Engineer: What surface does this antibody Fv cover on its target, the thiamine biosynthesis protein ThiS from Candidatus Hadarchaeia?

The target sequence is: MADIKVTVKQAGKKNKREIRLDPHTTIADLLRKLGYSRETVVVRRNEKIVAEEERISDGDLIEILTIVTGG

The starting design is: VH: EVQLVQSGAEVKKPGSSVKVSCKASGGTDRNYLISWVRQAPGQGLEWMGVIVPIYGMPNYAQKFQGRVTITADESTSTAYMELSSLRSEDTAVYYCARIGLKYESFTAEYWGQGTLVTVSS VL: NFMLTQPHSVSESPGKTVTISCTRSSGSIDDTWVQWYQQRPGSAPTTVIYEDSKRPSGVPDRFSGSIDSSSNSASLTISGLKTEDEADYYCQSNDDNPIILVFGGGTKLTVL

In silico complex, binder last:
Amino acid sequence: MADIKVTVKQAGKKNKREIRLDPHTTIADLLRKLGYSRETVVVRRNEKIVAEEERISDGDLIEILTIVTGG
Amino acid sequence: EVQLVQSGAEVKKPGSSVKVSCKASGGTDRNYLISWVRQAPGQGLEWMGVIVPIYGMPNYAQKFQGRVTITADESTSTAYMELSSLRSEDTAVYYCARIGLKYESFTAEYWGQGTLVTVSS
Amino acid sequence: NFMLTQPHSVSESPGKTVTISCTRSSGSIDDTWVQWYQQRPGSAPTTVIYEDSKRPSGVPDRFSGSIDSSSNSASLTISGLKTEDEADYYCQSNDDNPIILVFGGGTKLTVL
Repeated sequence: MADIKVTVKQAGKKNKREIRLDPHTTIADLLRKLGYSRETVVVRRNEKIVAEEERISDGDLIEILTIVTGG
Repeated sequence: EVQLVQSGAEVKKPGSSVKVSCKASGGTDRNYLISWVRQAPGQGLEWMGVIVPIYGMPNYAQKFQGRVTITADESTSTAYMELSSLRSEDTAVYYCARIGLKYESFTAEYWGQGTLVTVSS
Repeated sequence: NFMLTQPHSVSESPGKTVTISCTRSSGSIDDTWVQWYQQRPGSAPTTVIYEDSKRPSGVPDRFSGSIDSSSNSASLTISGLKTEDEADYYCQSNDDNPIILVFGGGTKLTVL
């Protein structure tokens, strides 16, 4: 199966980048690949909040919103 | 389409706490954030904190860390802001604002009517 | 960690055009979106501009927003001023953690 292509950005920011992923990649896998702690973020896929277990599809827009507890 | 209705005005003594509620009615979208913003008399808007209801995790402005608690009850579509150890400078109108997650910006799409909290001896 | 600086007040006559500036103290104004809120006396704020230059439904097209990267600032422009435009106006952007809102100090617009 060919790699899938997704667009990744931080939510609320303008800069985007394209990333190639294994077609079986989950949100959790992506966060690990990008170096995010899963406890510190909320993820939107195509403008909807999704759980970290959700699978990513070709052409998805993935927005990562960092949540910081304690300030 | 969405309306945010806040609890009524309160008069409090220094050193006490206040808990303001913000109930959403209308609308069908459950993907949103609730931000709390206050405005002292004659002053500007001051961000206090936010909650992401799906995660139940708040984030607070440094100035209010340790005195503010923000919570949400999804079953009643209600968010709460509690401010403790009140002082006279906490006299302000307290607003809740709803940020829809369907936009690329974090725009406060809907605002509550405001809750006046007066702290006087 | 930055501030958004607005003029304290501006005034202009009905029918004229006013521009309210919003200057970011550090980092680039281009990093995040800028919103503008109108607050009439005794009322909650309402959004007049979002995502730098977009208008919510019901906001007249005489309200426009723009970004000037060279001065690291955003601007709200109100043309054809009406007396009902007299209000406080706040710009807002986002911290590096975008759920954290940063408000400008506000600008009081007086229409003659």

Analyst: It covers several strands, their neighboring loops and a little helix. The target presents a lysine-rich stretch from Lys9 to Lys16, another positive charge at Arg44, and nonpolar side chains at Val42, Ile49, Leu65 and Ile67. Every structure and outcome here comes from computation, with no measured affinity behind it. Binder residues carry VH or VL, the rest belong to the target, and numbering runs sequentially along each chain.

Engineer: Call the best design so far the parent. What does VH lysine 102 to asparagine do, in CDR-H3?

Analyst: It ranks about level with the parent, which stays. The lysine only grazes target Arg44 and Glu47, while the asparagine hydrogen-bonds to Arg44 through its backbone. Neither that bond nor the removal of a positive charge shows up as a net gain.

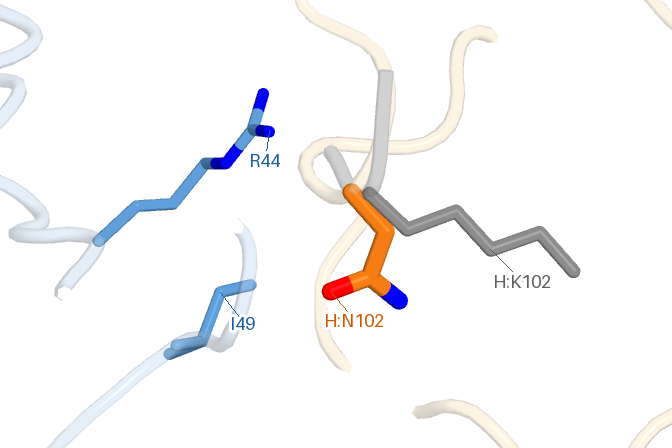
VH lysine 102 (gray) to asparagine (orange), with target Arg44 and Ile49 (blue) and the old binder overlaid on the new pose. Only one of the repeated predictions is pictured each time, with dashes for its possible hydrogen bonds; the text follows the consensus of the predictions, so the two can differ.

Engineer: And VL threonine 32 to isoleucine, in CDR-L1?

Analyst: The ranking hardly moves, so threonine remains. It rests against target Lys13, whereas isoleucine makes a backbone hydrogen bond to Lys14. Meanwhile VL Asp31 loses its own backbone bond to Lys14, so the changes may cancel.

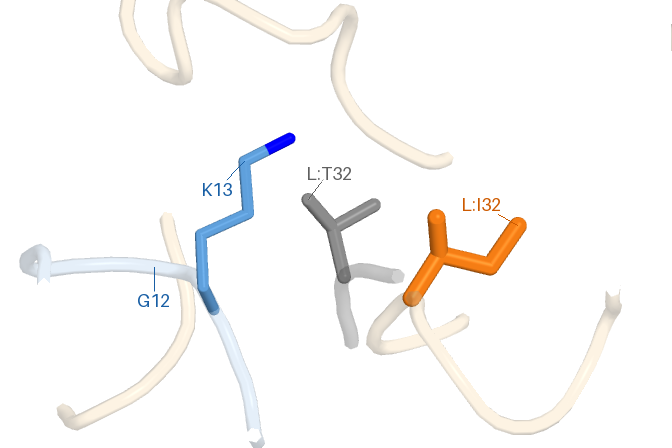
VL threonine 32 to isoleucine, beside target Gly12 and Lys13.

Engineer: What about VL proline 98 to valine, in CDR-L3?

Analyst: This variant ranks higher and becomes the parent. Proline sits against target Ala11, but valine lies on Thr66 and Val68. Elsewhere, VH Asn31 gains contact with Lys48 and a hydrogen bond to the Ile49 backbone, and VH Val52 reaches Val42, although VL Asp96 loses its salt bridge to Lys13. Removing the proline ring may let the loop settle against the target strand and reseat the whole Fv.

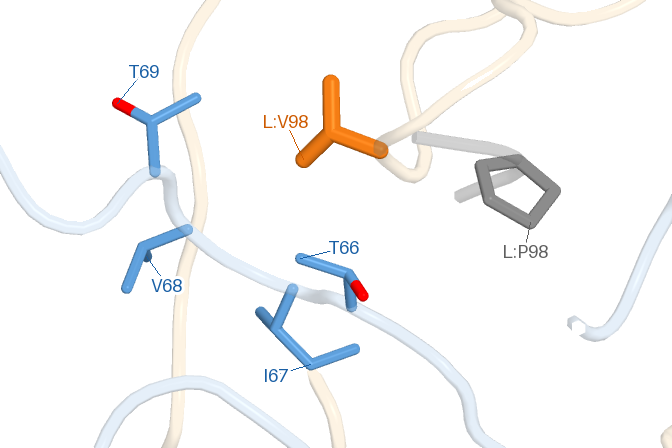
VL proline 98 to valine, with target Thr66 through Thr69 and the old binder overlaid on the new pose.

Engineer: How does VH arginine 30 to isoleucine fare, in CDR-H1?

Analyst: It is computed to be neutral and is not kept. Either residue merely brushes target Ile49, probably too lightly for the difference between charged and nonpolar to matter.

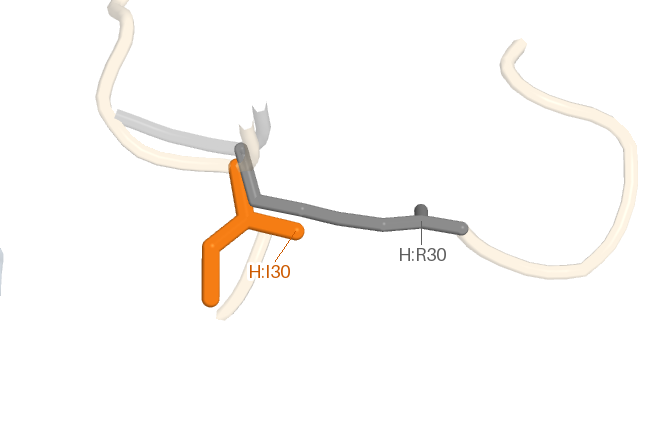
VH arginine 30 to isoleucine, with no target residue close enough to draw.

Engineer: And VH phenylalanine 106 to lysine, in CDR-H3?

Analyst: That ranks far lower, and the parent stands. The phenylalanine ring covers target Ala11 and Gly12, small residues that let a flat group approach the backbone. The lysine variant cannot be placed reliably, so its contacts are unknown. Plausibly, it gives up that close fit while bringing positive charge to an already basic surface.

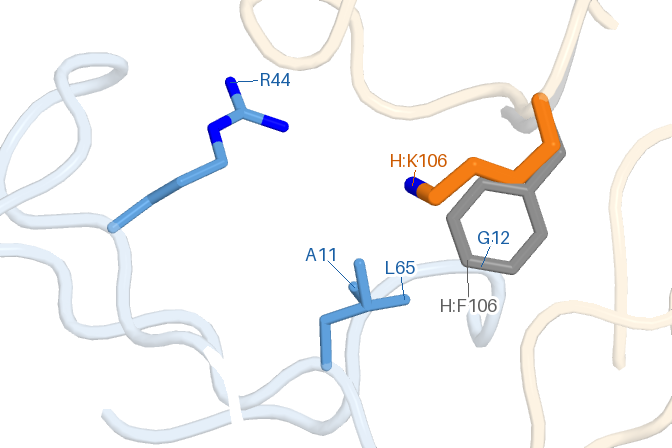
VH phenylalanine 106 to lysine, with target Ala11, Gly12, Arg44 and Leu65.

Engineer: What happens with VL aspartate 96 to proline, in CDR-L3?

Analyst: The mutation is computed to be favorable and is carried forward. In this parent, aspartate only skims target Gln10 and Lys13, so it has no salt bridge left to lose. Proline nestles against Lys13, whose long hydrocarbon stem can suit a nonpolar ring. That contact, perhaps with a stiffer loop, seems to outweigh the packing that VH Asn59 and VL Val98 lose at target Val68.

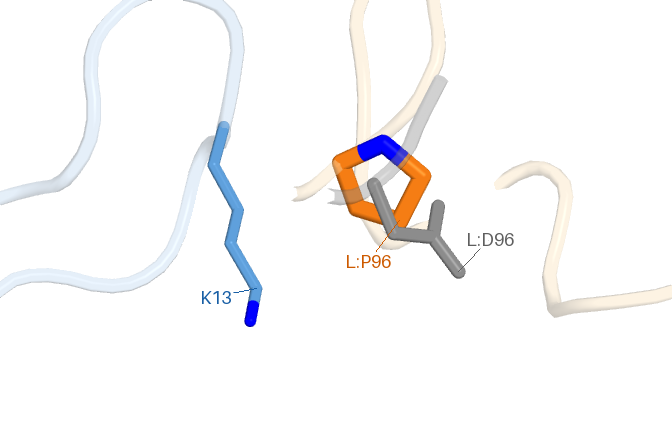
VL aspartate 96 to proline, beside target Lys13.

Engineer: And VH asparagine 31 to glutamate, in CDR-H1?

Analyst: It ranks higher, giving a new parent. Glutamate keeps the asparagine's contact with target Lys48 and its hydrogen bond to the Ile49 backbone, then adds packing against Ile49 and a salt bridge to Arg44. Extra reach and negative charge likely explain the gain. It comes despite VH Met57 leaving Val42, VH Leu101 leaving Ile49, and VH Tyr103 losing its backbone bond to Arg44.

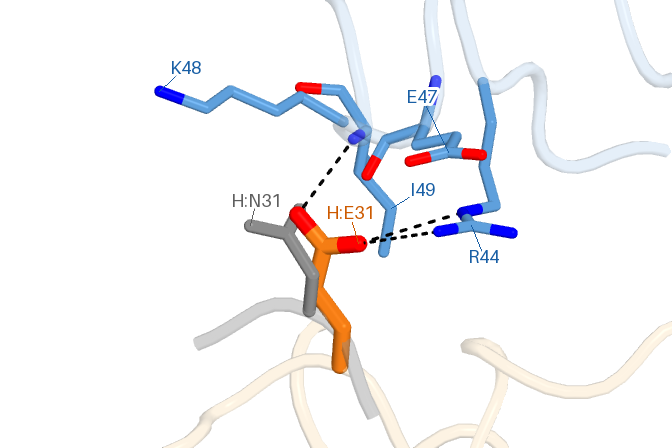
VH asparagine 31 to glutamate, with target Arg44, Glu47, Lys48 and Ile49.

Engineer: What about VH asparagine 59 to tryptophan, in CDR-H2?

Analyst: It is computed to be strongly unfavorable, so asparagine stays. Asparagine lightly touches target Ile67 and Val68, while tryptophan spreads across both and Thr69. However, VH Met57 loses contact with Thr40. The bulky ring may gain its contacts at the expense of the surrounding fit.

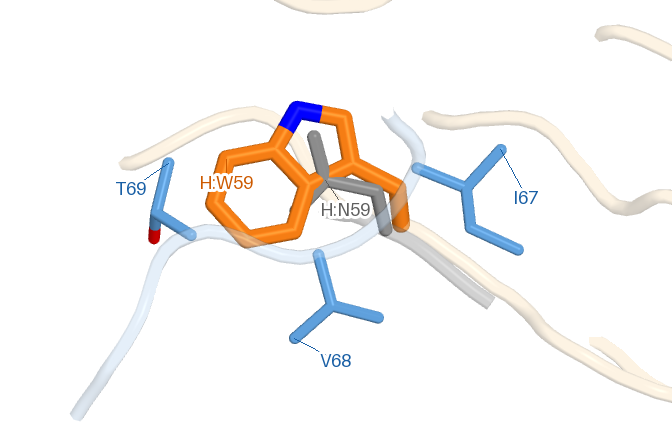
VH asparagine 59 to tryptophan, with target Ile67, Val68 and Thr69.

Engineer: How about VL aspartate 31 to tryptophan, in CDR-L1?

Analyst: The variant roughly ties with the parent and is set aside. Both residues bond backbone to backbone with target Lys14, which needs no particular side chain. VL Thr32 loses the backbone bond it now makes to Lys14, and VL Trp33 comes away from Gly12, with no evident net cost.

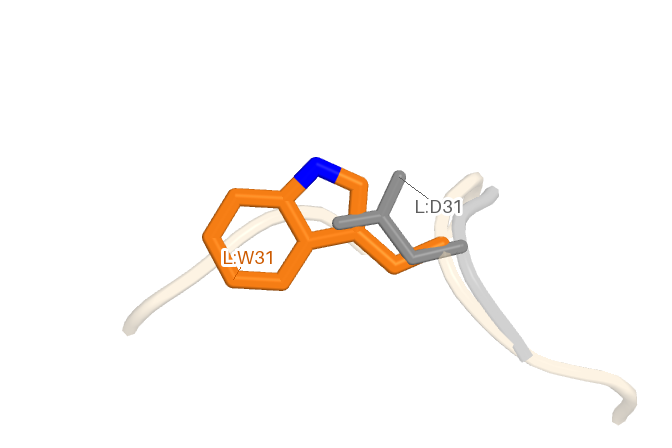
VL aspartate 31 to tryptophan, with no target residue near enough to show.

Engineer: And VH isoleucine 54 to leucine, in CDR-H2?

Analyst: The rank is essentially unchanged, and the parent stays. Both isomers sit at the fringe of target Ile49, where moving a methyl branch apparently matters little.

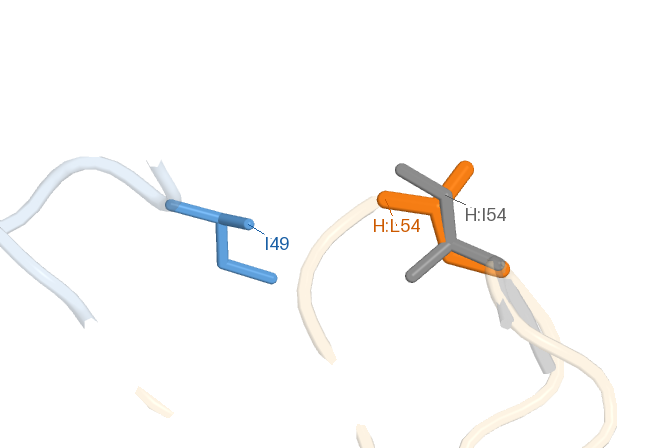
VH isoleucine 54 to leucine, near target Ile49.

Engineer: What does VH leucine 101 to aspartate do, in CDR-H3?

Analyst: It ranks lower and is dropped. Leucine lies along target Arg44 and hydrogen-bonds to it through the backbone. Aspartate loses both interactions and forms no salt bridge, despite its opposite charge. A new backbone bond between VH Glu104 and target Gly12 does not make up the difference. This position seems better suited to packing against the arginine than to pairing with its charge.

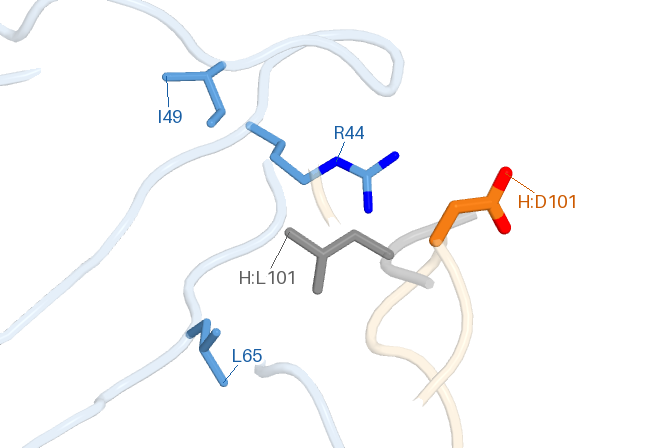
VH leucine 101 to aspartate, with target Arg44, Ile49 and Leu65.

Engineer: And VL isoleucine 29 to valine, in CDR-L1?

Analyst: The two rank about equally, so isoleucine is retained. Each has only marginal contact with target Lys14, and trimming a carbon probably takes little from the interface.

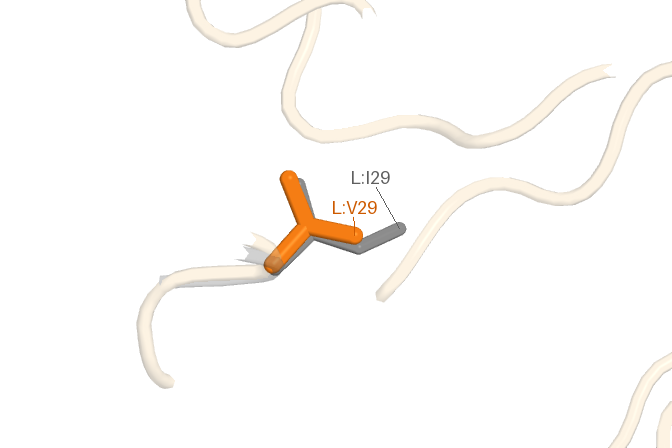
VL isoleucine 29 to valine, with no target residue within drawing range.

Engineer: How does VH asparagine 59 to leucine compare?

Analyst: It is computed to be unfavorable, leaving the parent in place. Leucine presses against target Ile67 and Thr69, where asparagine only brushes Ile67 and Val68, and VH Glu104 gains a salt bridge to Lys16. Yet VH Met57 again loses Thr40. Leucine and tryptophan share that loss, suggesting that a larger, more hydrophobic residue here disturbs how the loop sits.

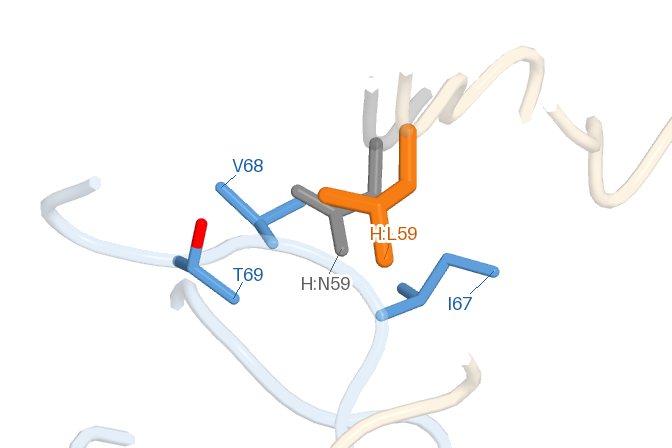
VH asparagine 59 to leucine, with target Ile67, Val68 and Thr69.

Engineer: What about VH glutamate 31 to tyrosine?

Analyst: This variant ranks much lower, so glutamate stays. Tyrosine still leans on target Ile49, but gives up the Arg44 salt bridge, the Lys48 contact and the hydrogen bond to the Ile49 backbone. VH Leu101 also stops packing against Arg44. Taken with asparagine, this suggests that the position rewards a well-placed hydrogen bond and a negative charge more than bulk.

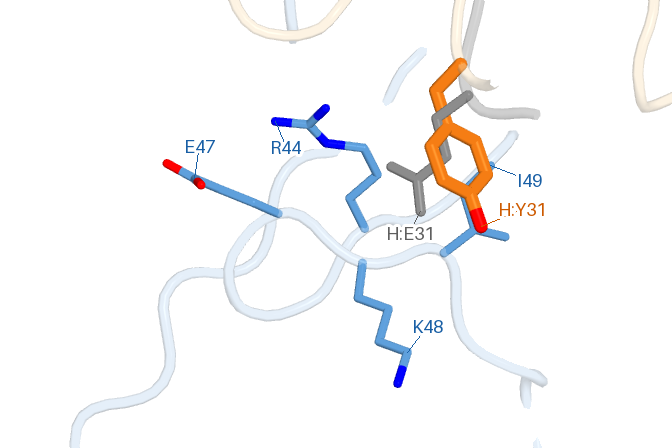
VH glutamate 31 to tyrosine, with target Arg44, Glu47, Lys48 and Ile49.

Engineer: And VH valine 52 to leucine, in CDR-H2?

Analyst: Leucine ranks higher and joins the parent. It touches the same target residues as valine, Val42 and Ile67, but its extra length may fill this hydrophobic patch more snugly. VH Met57 also regains Val42, and VH Glu104 picks up a salt bridge to Lys16, so some of the benefit may be indirect.

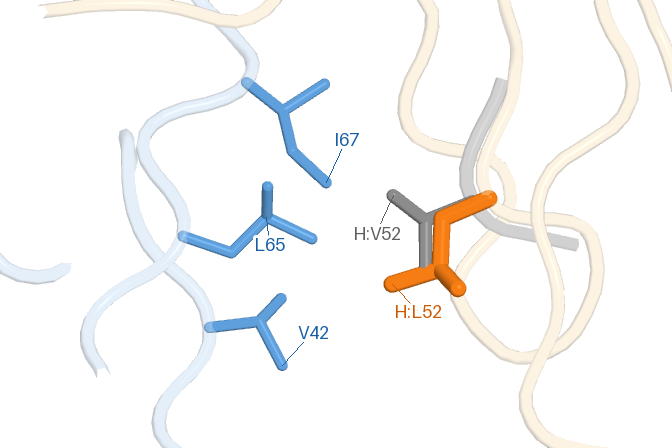
VH valine 52 to leucine, with target Val42, Leu65 and Ile67.

Engineer: What happens with VL threonine 32 to serine?

Analyst: The mutation is computed to be unfavorable and is not adopted. Threonine makes a backbone hydrogen bond to target Lys14, while serine scarcely reaches Gly12 and Lys14. VL Asn97 also loses its backbone bond to Gln10, though VH Met57 gains contact with Val68. Since isoleucine is tolerated in an earlier parent, the beta branch it shares with threonine may help position this backbone.

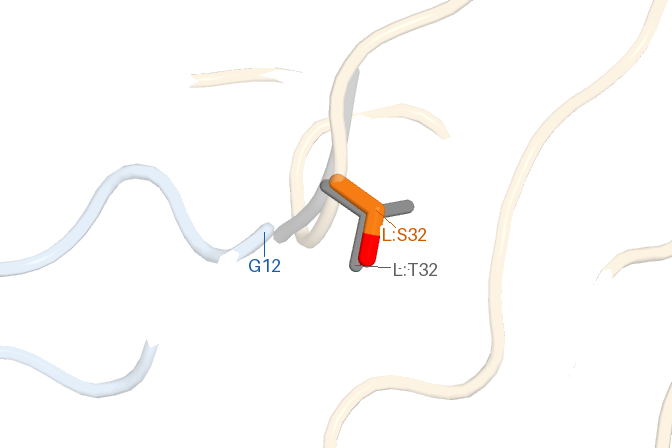
VL threonine 32 to serine, near target Gly12.

Engineer: Which design ranks highest overall?

Analyst: The one combining VL proline 98 to valine, VL aspartate 96 to proline, VH asparagine 31 to glutamate and VH valine 52 to leucine. It ranks far higher than the start, and its interface is predicted with confidence.

Its sequence is: VH: EVQLVQSGAEVKKPGSSVKVSCKASGGTDREYLISWVRQAPGQGLEWMGVILPIYGMPNYAQKFQGRVTITADESTSTAYMELSSLRSEDTAVYYCARIGLKYESFTAEYWGQGTLVTVSS VL: NFMLTQPHSVSESPGKTVTISCTRSSGSIDDTWVQWYQQRPGSAPTTVIYEDSKRPSGVPDRFSGSIDSSSNSASLTISGLKTEDEADYYCQSNDPNVIILVFGGGTKLTVL

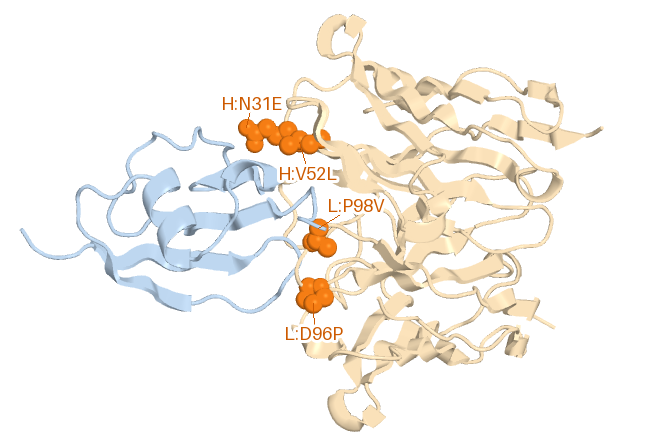
The whole final complex, with the target pale blue, the binder pale orange and side chains that differ from the start as orange spheres.

Engineer: So what does this target want from a binder?

Analyst: Around target Arg44, the predictions favor a division of labor: VH Glu31 supplies the salt bridge and bonds to the Ile49 backbone, while VH Leu101 supplies nonpolar packing and a backbone hydrogen bond. Over target Val42 and Ile67 they favor medium-sized hydrophobic side chains, with VH Leu52 and VH Met57 on both and VL Val98 along Thr66, Ile67 and Thr69.

On the lysine-rich stretch, they favor the flat ring of VH Phe106 over Ala11 and Gly12, VL Pro96 against Lys13, and a beta-branched residue at VL position 32. VH Glu104 pairs with Lys9 and Lys16, and VL Asp52 with Lys14, although no variant tests those acids.

The substitutions at VH positions 30, 54 and 102 and VL positions 29 and 31 make little difference. The predictions argue against lysine at VH 106, tyrosine at VH 31, aspartate at VH 101 and serine at VL 32. They also disfavor hydrophobic bulk in place of VH Asn59, which hydrogen-bonds to the target's Ile67 backbone in the final model.